Antibody edits against Trypanosoma brucei brucei eS12

A glutamine near the C-terminus of the target, small ribosomal subunit protein eS12, meets the starting antibody Fv through both packing and hydrogen bonds. All structures and outcomes here are a model's predictions, plausible but never measured.

Target: AEETSLVADKVPEPAVIDAVADAMPDSLEDALRIVLMKARETNGLICGLSEVTRALDRRTAHLCVLADDCEDEEYKKLVTALAKQNNIDLVSMDEREKLAQWAGLTRMAADGSVRKTLKCSCLAVRDFGERTKALDYLLSQLQ

Starting Fv: VH: QVQLQESGPGLVKPSETLSLTCTVSGFSTSDYAVHWVRQAPGKGLEWLGVIIIGGYTYYNTPFTSRLTISVDTSKNQFSLKLSSVTAADTAVYYCARQDRFSLDHWGQGTLVTVSS VL: EIVLTQSPDFQSVTPKEKVTITCRASQSVNNYLHWYQQKPDQSPKLLIKHASTLVSGIPSRFSGSGSGTDFTLTINSLEAEDAATYYCQQTNTLPFTFGQGTKLEIK

Folding the sequences together gives this model.
């Protein structure tokens, strides 16, 4: 299983987040990126295959994000079915590496370069954190 | 039942402002995005813009200087204003509700003719 | 802006035949592509959402496939009532855009 409990170690600087959050996003991908970064600030992200599945089953998640390039087709079917069964919105995106980066599953080398990006095929959001134009845009797509 | 109904004058003079109202029922204007789409006679669909939850708007590029979309939540109404119209703005205008990535309910449309 | 190009523009089809309509996006729209049917003098009607999800109440002869840039709407056994214009629409990137439409007529 992936080690995802350390997301807080890599929270983006507030100024960068504030600048992005002031604008209405131009795409679903941009909206999702901002929403996930804001949720991370309040420890509202749930990472890990088992943890996401549990959150969907218990209905503690408001949103689930699933990467299309996840190689485990049976897991994708399970997540999709659980989200549908429990009326939790599911958003697809193309690359799990983007999802991992936005969730803060990146380790930095001393020189500032990216040392490691952990695998992350699926995320759940239990707390969106700050309301932004990006969140309103995303909710408008999902409602 | 979800319903949307466009209304407004069918004839508008060139250079004036086209004003339309979309009256909705069966859902709250604060819970769903509504889009405006038009279709010139014999032509395809043209996306004009959207008003999303929170009241924020995005307009298609050719219309950014002329288009205003708004909502009155107390009246369950959306509005469209298109200023400085020309004959090229003659079209059937639709409002449509967004649900889960797509436009699941459309009004019947209202024809607006721009003519002297 | 993302341009959606449908093919063909027009097709005259014999009832019971299989019909395929394509929609190509100028850049990836992932699976945020939707298909609408518009009969003469009517509003568009949603058929397929999210590339391949059939909308409740739509006949099973309609199906959609594809992702990224290449998408297909299929009508497996055309009925007379399917004579209409079909549009694809992307909702991945603002401004949202429609394809130019494909008109189907029954021979």
């Amino acid at each position: 299983a992936e080690e995802t409990s350390l997301v807080a170690d890599k929270v983006p600087e507030p100024a960068v987040i504030d600048a992005v959050a002031d604008a209405m996003p131009d795409s679903l991908e941009d909206a999702l990126r901002i929403v996930l970064m804001k949720a991370r600030e309040t420890n509202g992200l749930i990472c890990g295959l088992s943890e996401v599945t549990r959150a969907l089953d218990r209905r503690t998640a408001h949103l689930c994000v699933l990467a299309d390039d996840c190689e485990d087709e049976e897991y994708k079917k399970l997540v999709t079915a659980l989200a549908k069964q429990n009326n939790i919105d599911l958003v697809s995106m193309d690359e799990r590496e983007k999802l991992a980066q936005w969730a803060g599953l990146t380790r930095m080398a001393a020189d500032g370069s990216v040392r490691k990006t952990l695998k992350c095929s699926c995320l759940a959001v239990r707390d969106f954190g700050e309301r932004t134009k990006a969140l309103d845009y995303l909710l408008s797509q999902l409602q | 039942q979800v319903q949307l109904q466009e209304s407004g004058p069918g004839l508008v003079k060139p250079s004036e402002t086209l004003s339309l109202t979309c009256t909705v029922s069966g859902f709250s204007t604060s819970d769903y995005a509504v889009h405006w789409v038009r279709q010139a006679p014999g032509k395809g669909l043209e996306w004009l813009g959207v008003i999303i939850i929170g009241g924020y708007t995005y307009y298609n590029t050719p219309f950014t200087s002329r288009l205003t979309i708004s909502v009155d939540t107390s009246k369950n109404q959306f509005s469209l204003k298109l200023s400085s119209v020309t004959a090229a703005d003659t079209a059937v205008y639709y409002c449509a509700r967004q649900d889960r990535f797509s436009l699941d309910h459309w009004g019947q449309g209202t024809l607006v003719t721009v003519s002297s | 802006e993302i341009v959606l190009t449908q093919s063909p523009d027009f097709q005259s089809v014999t009832p019971k035949e299989k019909v395929t309509i394509t929609c190509r996006a100028s850049q990836s729209v992932n699976n945020y592509l939707h298909w609408y049917q518009q009969k003469p003098d009517q509003s568009p009607k949603l058929l397929i959402k999210h590339a391949s999800t059939l909308v409740s109440g739509i006949p099973s002869r309609f199906s959609g496939s594809g992702s990224g840039t290449d998408f297909t709407l299929t009508i497996n056994s055309l009925e007379a009532e399917d004579a209409a214009t079909y549009y694809c629409q992307q909702t991945n990137t603002l401004p949202f855009t429609f394809g130019q439409g494909t008109k189907l007529e029954i021979k």

Numbering is sequential along each chain. Binder residues carry VH or VL, and the rest belong to the target. The glutamine, Q141, is held by VH Q98, VH R100 and VH F101 of CDR-H3. CDR-H2 lies along the same helix, from K133 to S140, while VL covers D26, L28 and S92. The starting Fv is the first running best, and edits carry forward only where stated.

Round 1 pairs VH Y56N with VL Y32L and is predicted to be tolerated. The asparagine leaves K133 and D136 for M24. The leucine still touches L28 but cannot hydrogen bond to the S92 backbone. New contacts, including VL S28 with D94, may compensate.

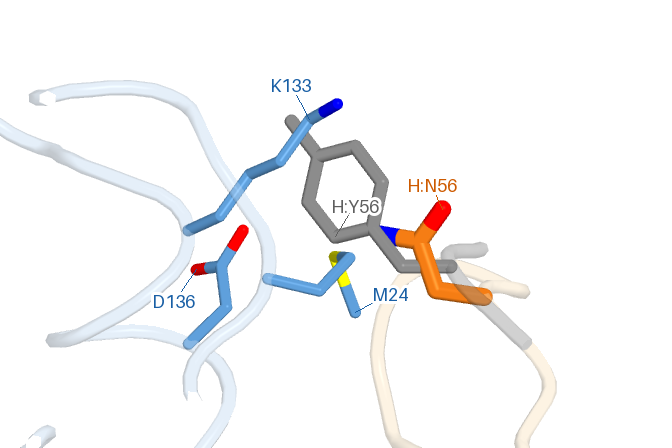
VH Y56N near M24, K133 and D136, with the old side chain gray, the new one orange and target residues blue. The close-ups each come from a single predicted structure, whose polar contacts are dashed; the text goes by what most predictions agree on, which may be fewer bonds.

Round 2 tries VH I53L, and predicted binding is about the same. Leucine keeps the contacts with L139, S140 and Q143, including the backbone hydrogen bond to S140, so either isomer seems to suit this helix end.

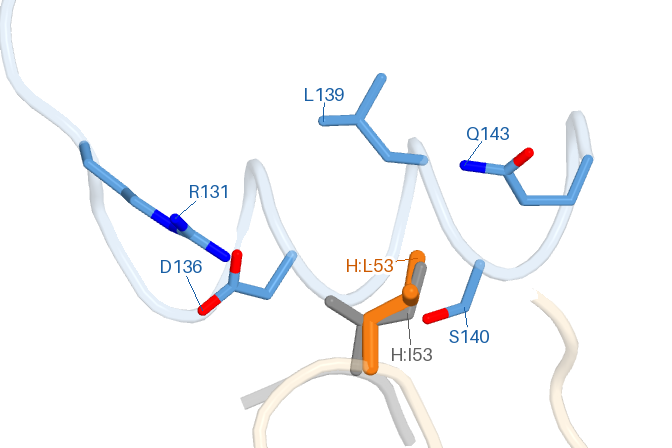
VH I53L beside L139, S140 and Q143.

Round 3, VH T57V with VH R100M, is predicted to be severely damaging. The threonine has no steady contact, whereas the arginine forms a salt bridge with D89 that neutral methionine cannot. Lost charge is a plausible cause, but the model cannot place this variant reliably.

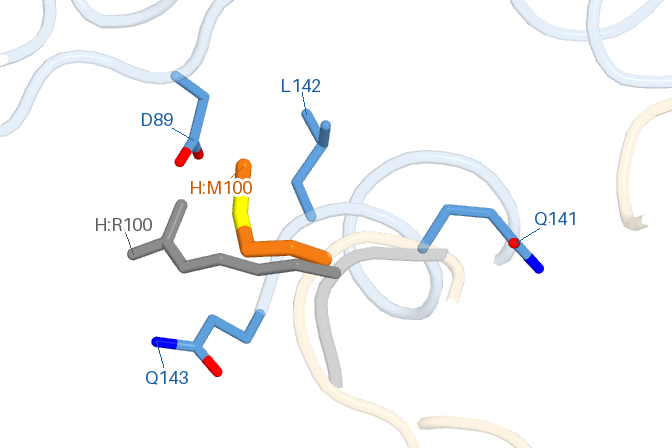
VH R100M with D89, Q141, L142 and Q143.

Round 4 makes VL N30H and VL N31G in CDR-L1, leaving predicted binding essentially unchanged. Histidine turns a glancing contact with D94 into packing and a hydrogen bond, while VL position 31 stays off the target. VH R100 loses its backbone bond to Q141, perhaps cancelling the gain.

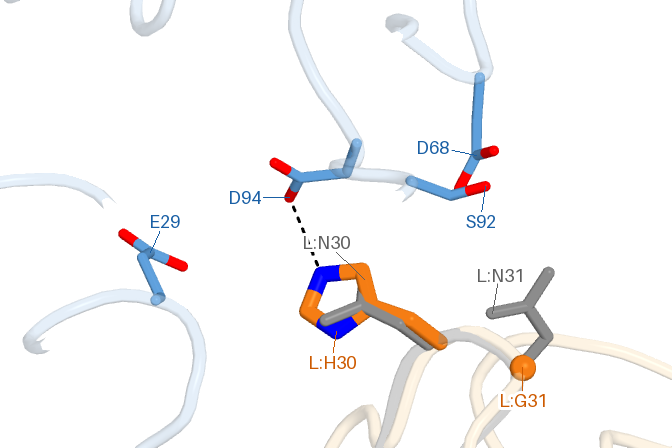
VL N30H and VL N31G near D68, S92 and D94.

In round 5, VH Q98T is predicted to be tolerated. Threonine rests against Q141 without the glutamine's hydrogen bond. Added contacts, such as VH F101 against V91, may make up the difference.

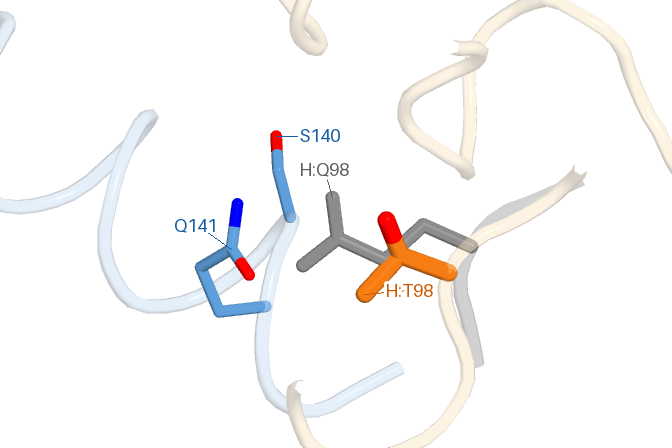
VH Q98T beside S140 and Q141.

Round 6 combines VH R100K and VL F96H, with a neutral predicted effect. Lysine preserves the D89 salt bridge and Q141 backbone bond and also reaches L142, suggesting that either positive side chain serves. Both rings at VL position 96 only graze the target.

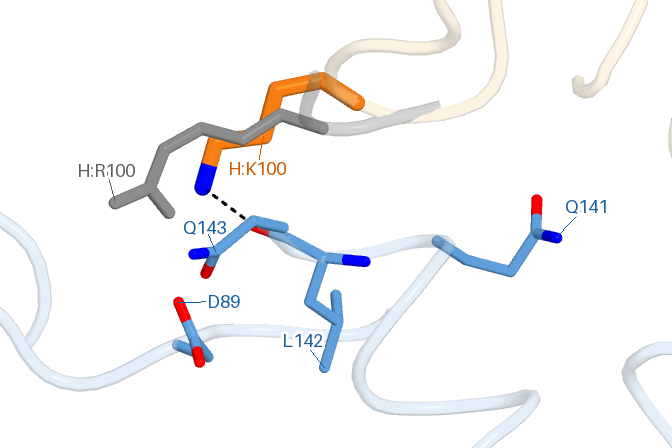
VH R100K with D89, Q141 and L142.

Round 7 brings VH I52E and VH R100Y, which are predicted to destabilize the complex greatly. No dependable structure emerges, so the explanation rests on the old contacts. Glutamate would put a negative charge beside D136, where isoleucine also packs against M24, Y137 and S140, and tyrosine offers D89 no countercharge.

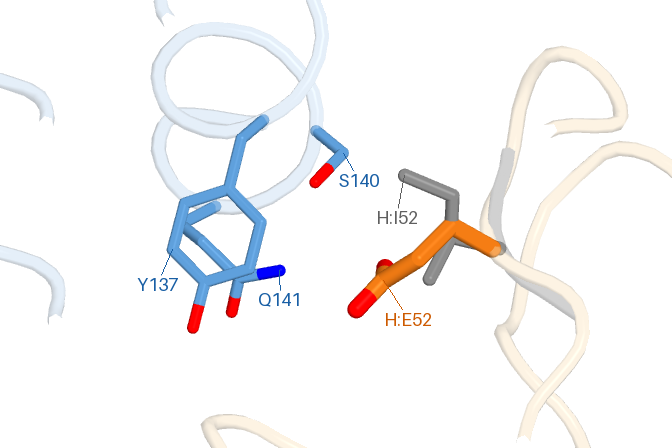
VH I52E near Y137, S140 and Q141, with the old binder laid onto the new pose.

In round 8, VH I52Y with VL F96W probably weakens predicted binding. Tyrosine keeps M24, Y137 and S140 but drops D136. Tryptophan only brushes Q141, and nearby VL L94 loses Y137. The larger rings may fit less comfortably, though neither is tested alone.

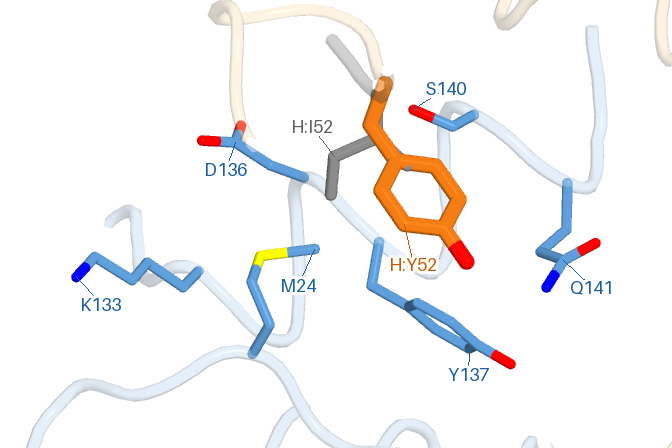
VH I52Y among M24, D136, Y137 and S140.

Round 9, VH F101Y with VL Y32F, is predicted to diminish binding sharply. The variant's placement is too uncertain to read. One edit adds a hydroxyl where phenylalanine meets the nonpolar L28 and L142, and the other removes the hydroxyl that bonds to the S92 backbone. Either could be costly.

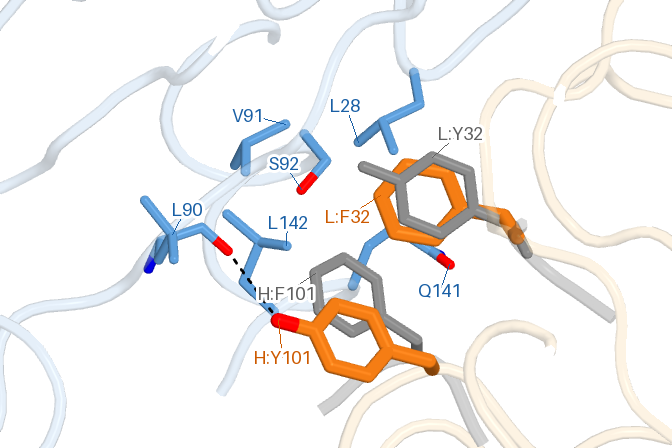
VH F101Y and VL Y32F around L28, S92, Q141 and L142.

Round 10, VL N92I with VL T93S, is predicted to boost binding greatly. In CDR-L3, isoleucine retains the backbone hydrogen bond with L28 and now packs against that leucine, a natural partner for a hydrophobic side chain. Serine settles against S27, which threonine only skims. Elsewhere, VL S28 bonds to D94, VL N30 bonds to D68, and VH Y58 meets D26. The edits share the credit, and both enter the running best.

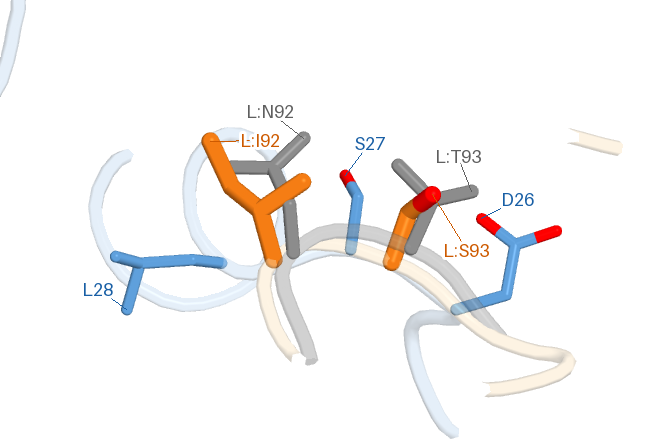
VL N92I and VL T93S beside D26, S27 and L28.

Round 11 repeats VH I53L on this background, and predicted binding holds level. Leucine reproduces isoleucine's packing against L139 and S140 and its backbone bond to S140.

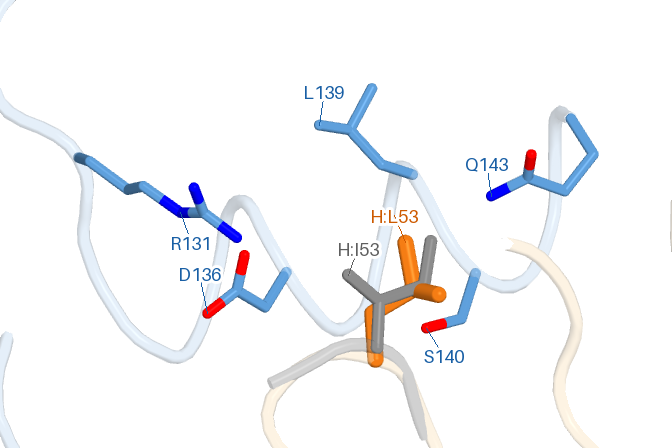
VH I53L near D136, L139 and S140.

In round 12, VH Q98N is predicted to stabilize the complex. The amide, now one methylene closer to the main chain, keeps its hold on Q141 and adds a hydrogen bond to the S140 backbone. That extra bond, which threonine does not make in round 5, likely explains the gain. The edit is carried forward.

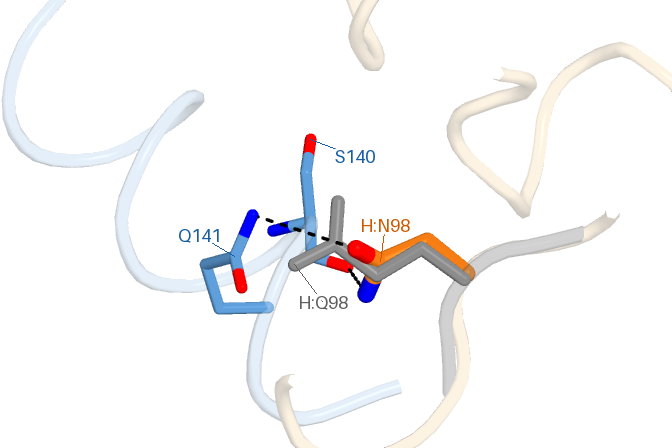
VH Q98N beside S140 and Q141.

Round 13 joins VH I52Y to VH R100N, and predicted binding is weaker. Tyrosine again gives up D136. Asparagine keeps the main-chain bonds to Q141 and Q143 but loses the D89 salt bridge and the bond to the L142 backbone. This fits a need for a long, positive side chain, although the tyrosine may contribute.

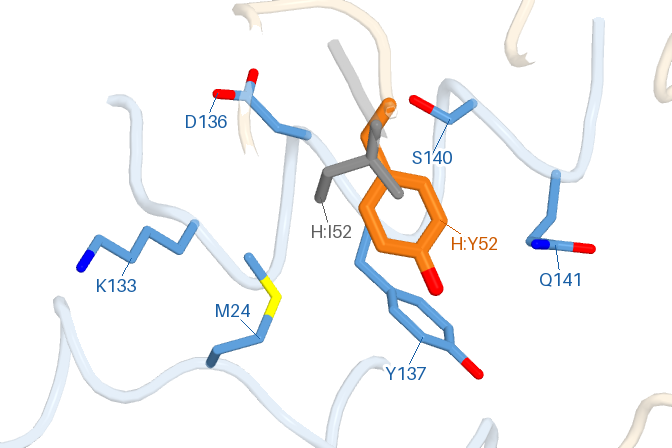
VH I52Y among M24, D136, Y137 and S140.

Round 14 introduces VL Y32M and VL S93L, a pair predicted to be highly damaging. Methionine stays on L28 but loses both packing and hydrogen bonding with S92. Leucine touches S27 as serine does, while CDR-H2 shifts its contacts away from D136 and D26. Since round 1 tolerates losing the S92 bond, that loss alone may not explain so large a drop.

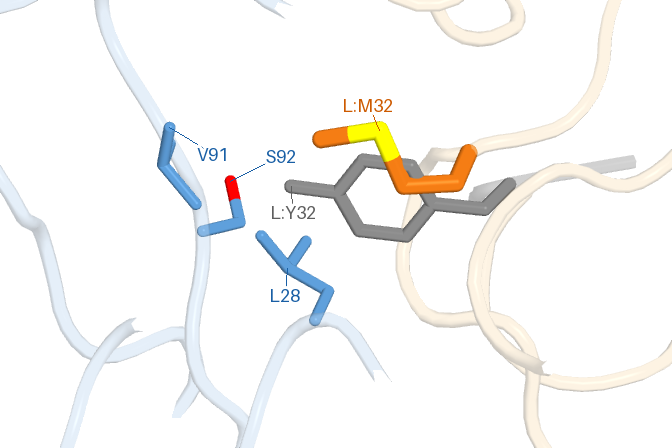
VL Y32M with L28, V91 and S92.

Round 15 couples VH I53L with VH D99E, and predicted binding is slightly stronger. Leucine reaches L139, which isoleucine no longer touches in the running best. Glutamate, like aspartate, makes only marginal contact with Q141 and Q143. The leucine alone is neutral in earlier backgrounds, so the source of this small gain is unclear. Both edits are kept.

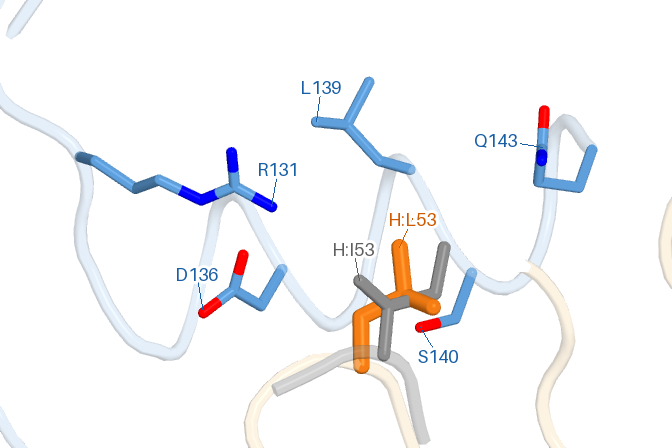
VH I53L beside L139, S140 and Q143.

In round 16, VH Y56R and VH Y58H are predicted to diminish binding. Arginine loses D136 and brings its positive charge close to K133, where repulsion is likely. The smaller histidine keeps M24 but no longer reaches D26, which may add to the cost.

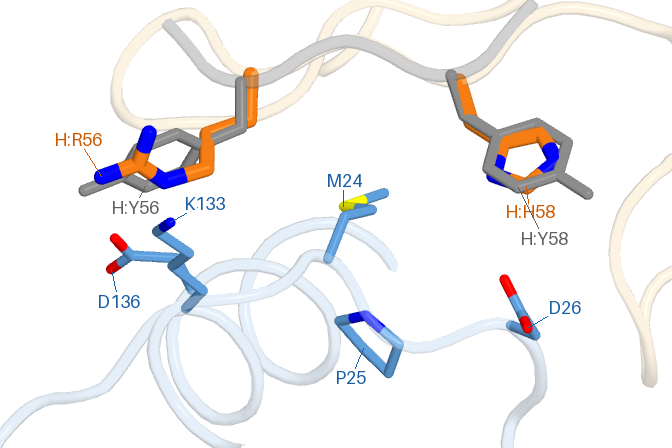
VH Y56R and VH Y58H near M24, D26, K133 and D136.

Round 17 tests VL Y32F alone, and it is predicted to destabilize the complex. The ring remains on L28, but the S92 backbone bond disappears, as do the bonds from VL S28 to D94 and from VL N30 to D68 and D94. The hydroxyl may steady this CDR-L1 network. The starting Fv lacks those aspartate bonds, which could explain why leucine is tolerated in round 1.

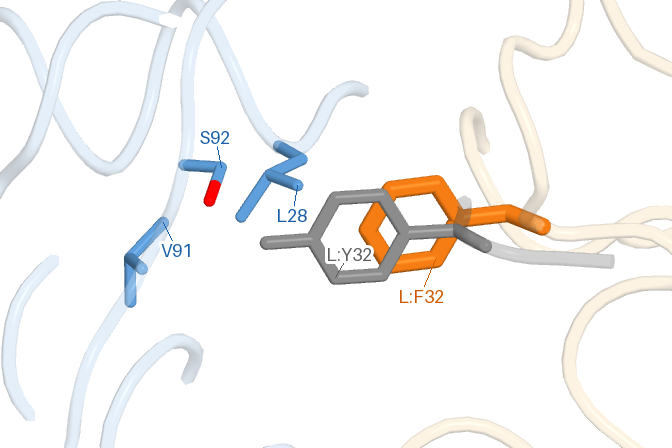
VL Y32F with L28, V91 and S92.

Round 18 makes VL N30S and the reversion VL I92N, giving weaker predicted binding. Serine holds D68 but lets go of D94 and S92. Asparagine keeps the backbone bond to L28 without isoleucine's packing. This agrees with round 10, though again neither edit is isolated.

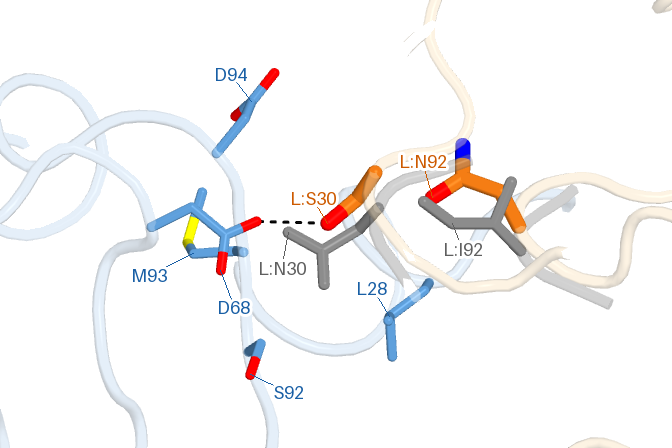
VL N30S and VL I92N near L28, D68, S92 and D94.

In round 19, VH F101T is predicted to be very damaging. Threonine preserves the packing and backbone bond with Q141 but falls short of L28 and L142. Hydrogen bonds from other VH residues to S140, Q141 and Q143 also vanish. The ring appears to bridge the two leucines and help seat the helix end.

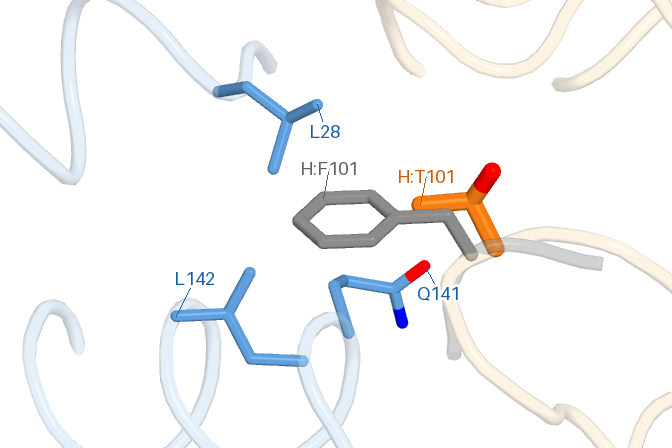
VH F101T with L28, Q141 and L142.

The overall best is the design from round 15, carrying VH I53L, VH Q98N, VH D99E, VL N92I and VL T93S. Its predicted binding is far stronger than that of the starting Fv, and its interface is modelled with confidence.

Final Fv: VH: QVQLQESGPGLVKPSETLSLTCTVSGFSTSDYAVHWVRQAPGKGLEWLGVIILGGYTYYNTPFTSRLTISVDTSKNQFSLKLSSVTAADTAVYYCARNERFSLDHWGQGTLVTVSS VL: EIVLTQSPDFQSVTPKEKVTITCRASQSVNNYLHWYQQKPDQSPKLLIKHASTLVSGIPSRFSGSGSGTDFTLTINSLEAEDAATYYCQQTISLPFTFGQGTKLEIK

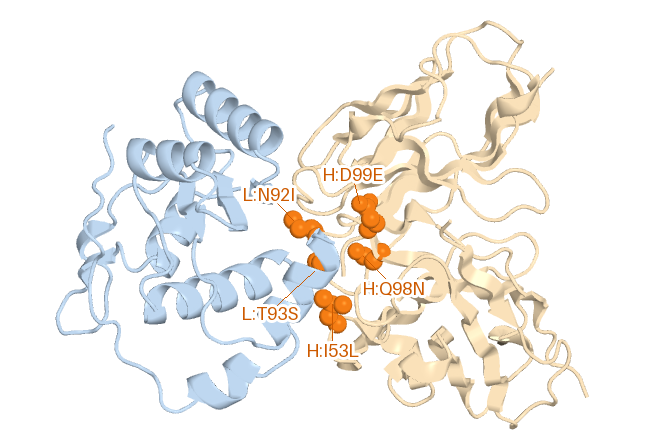
The whole final complex, with the target pale blue, the binder pale orange and side chains that differ from the start as orange spheres.

Against this target, the predictions favor hydrophobic cover for L28, supplied by VH F101, VL I92 and the ring of VL Y32. Around that core they favor well-placed polar groups: a short amide at VH 98 for S140 and Q141, arginine or lysine at VH 100 for D89, the VL Y32 hydroxyl for the S92 backbone, and VL N30 for D68 and D94. In CDR-H2, the preferred arrangement has isoleucine at VH 52, leucine or isoleucine at VH 53, and tyrosines at VH 56 and VH 58.

The clearest changes to avoid are shrinking the ring at VH 101 to a small polar side chain and removing the VL Y32 hydroxyl once CDR-L1 engages the aspartates. Paired edits also argue, less directly, against a neutral residue at VH 100, an acidic or bulky one at VH 52, a large one at VL 93, and positive charge beside K133.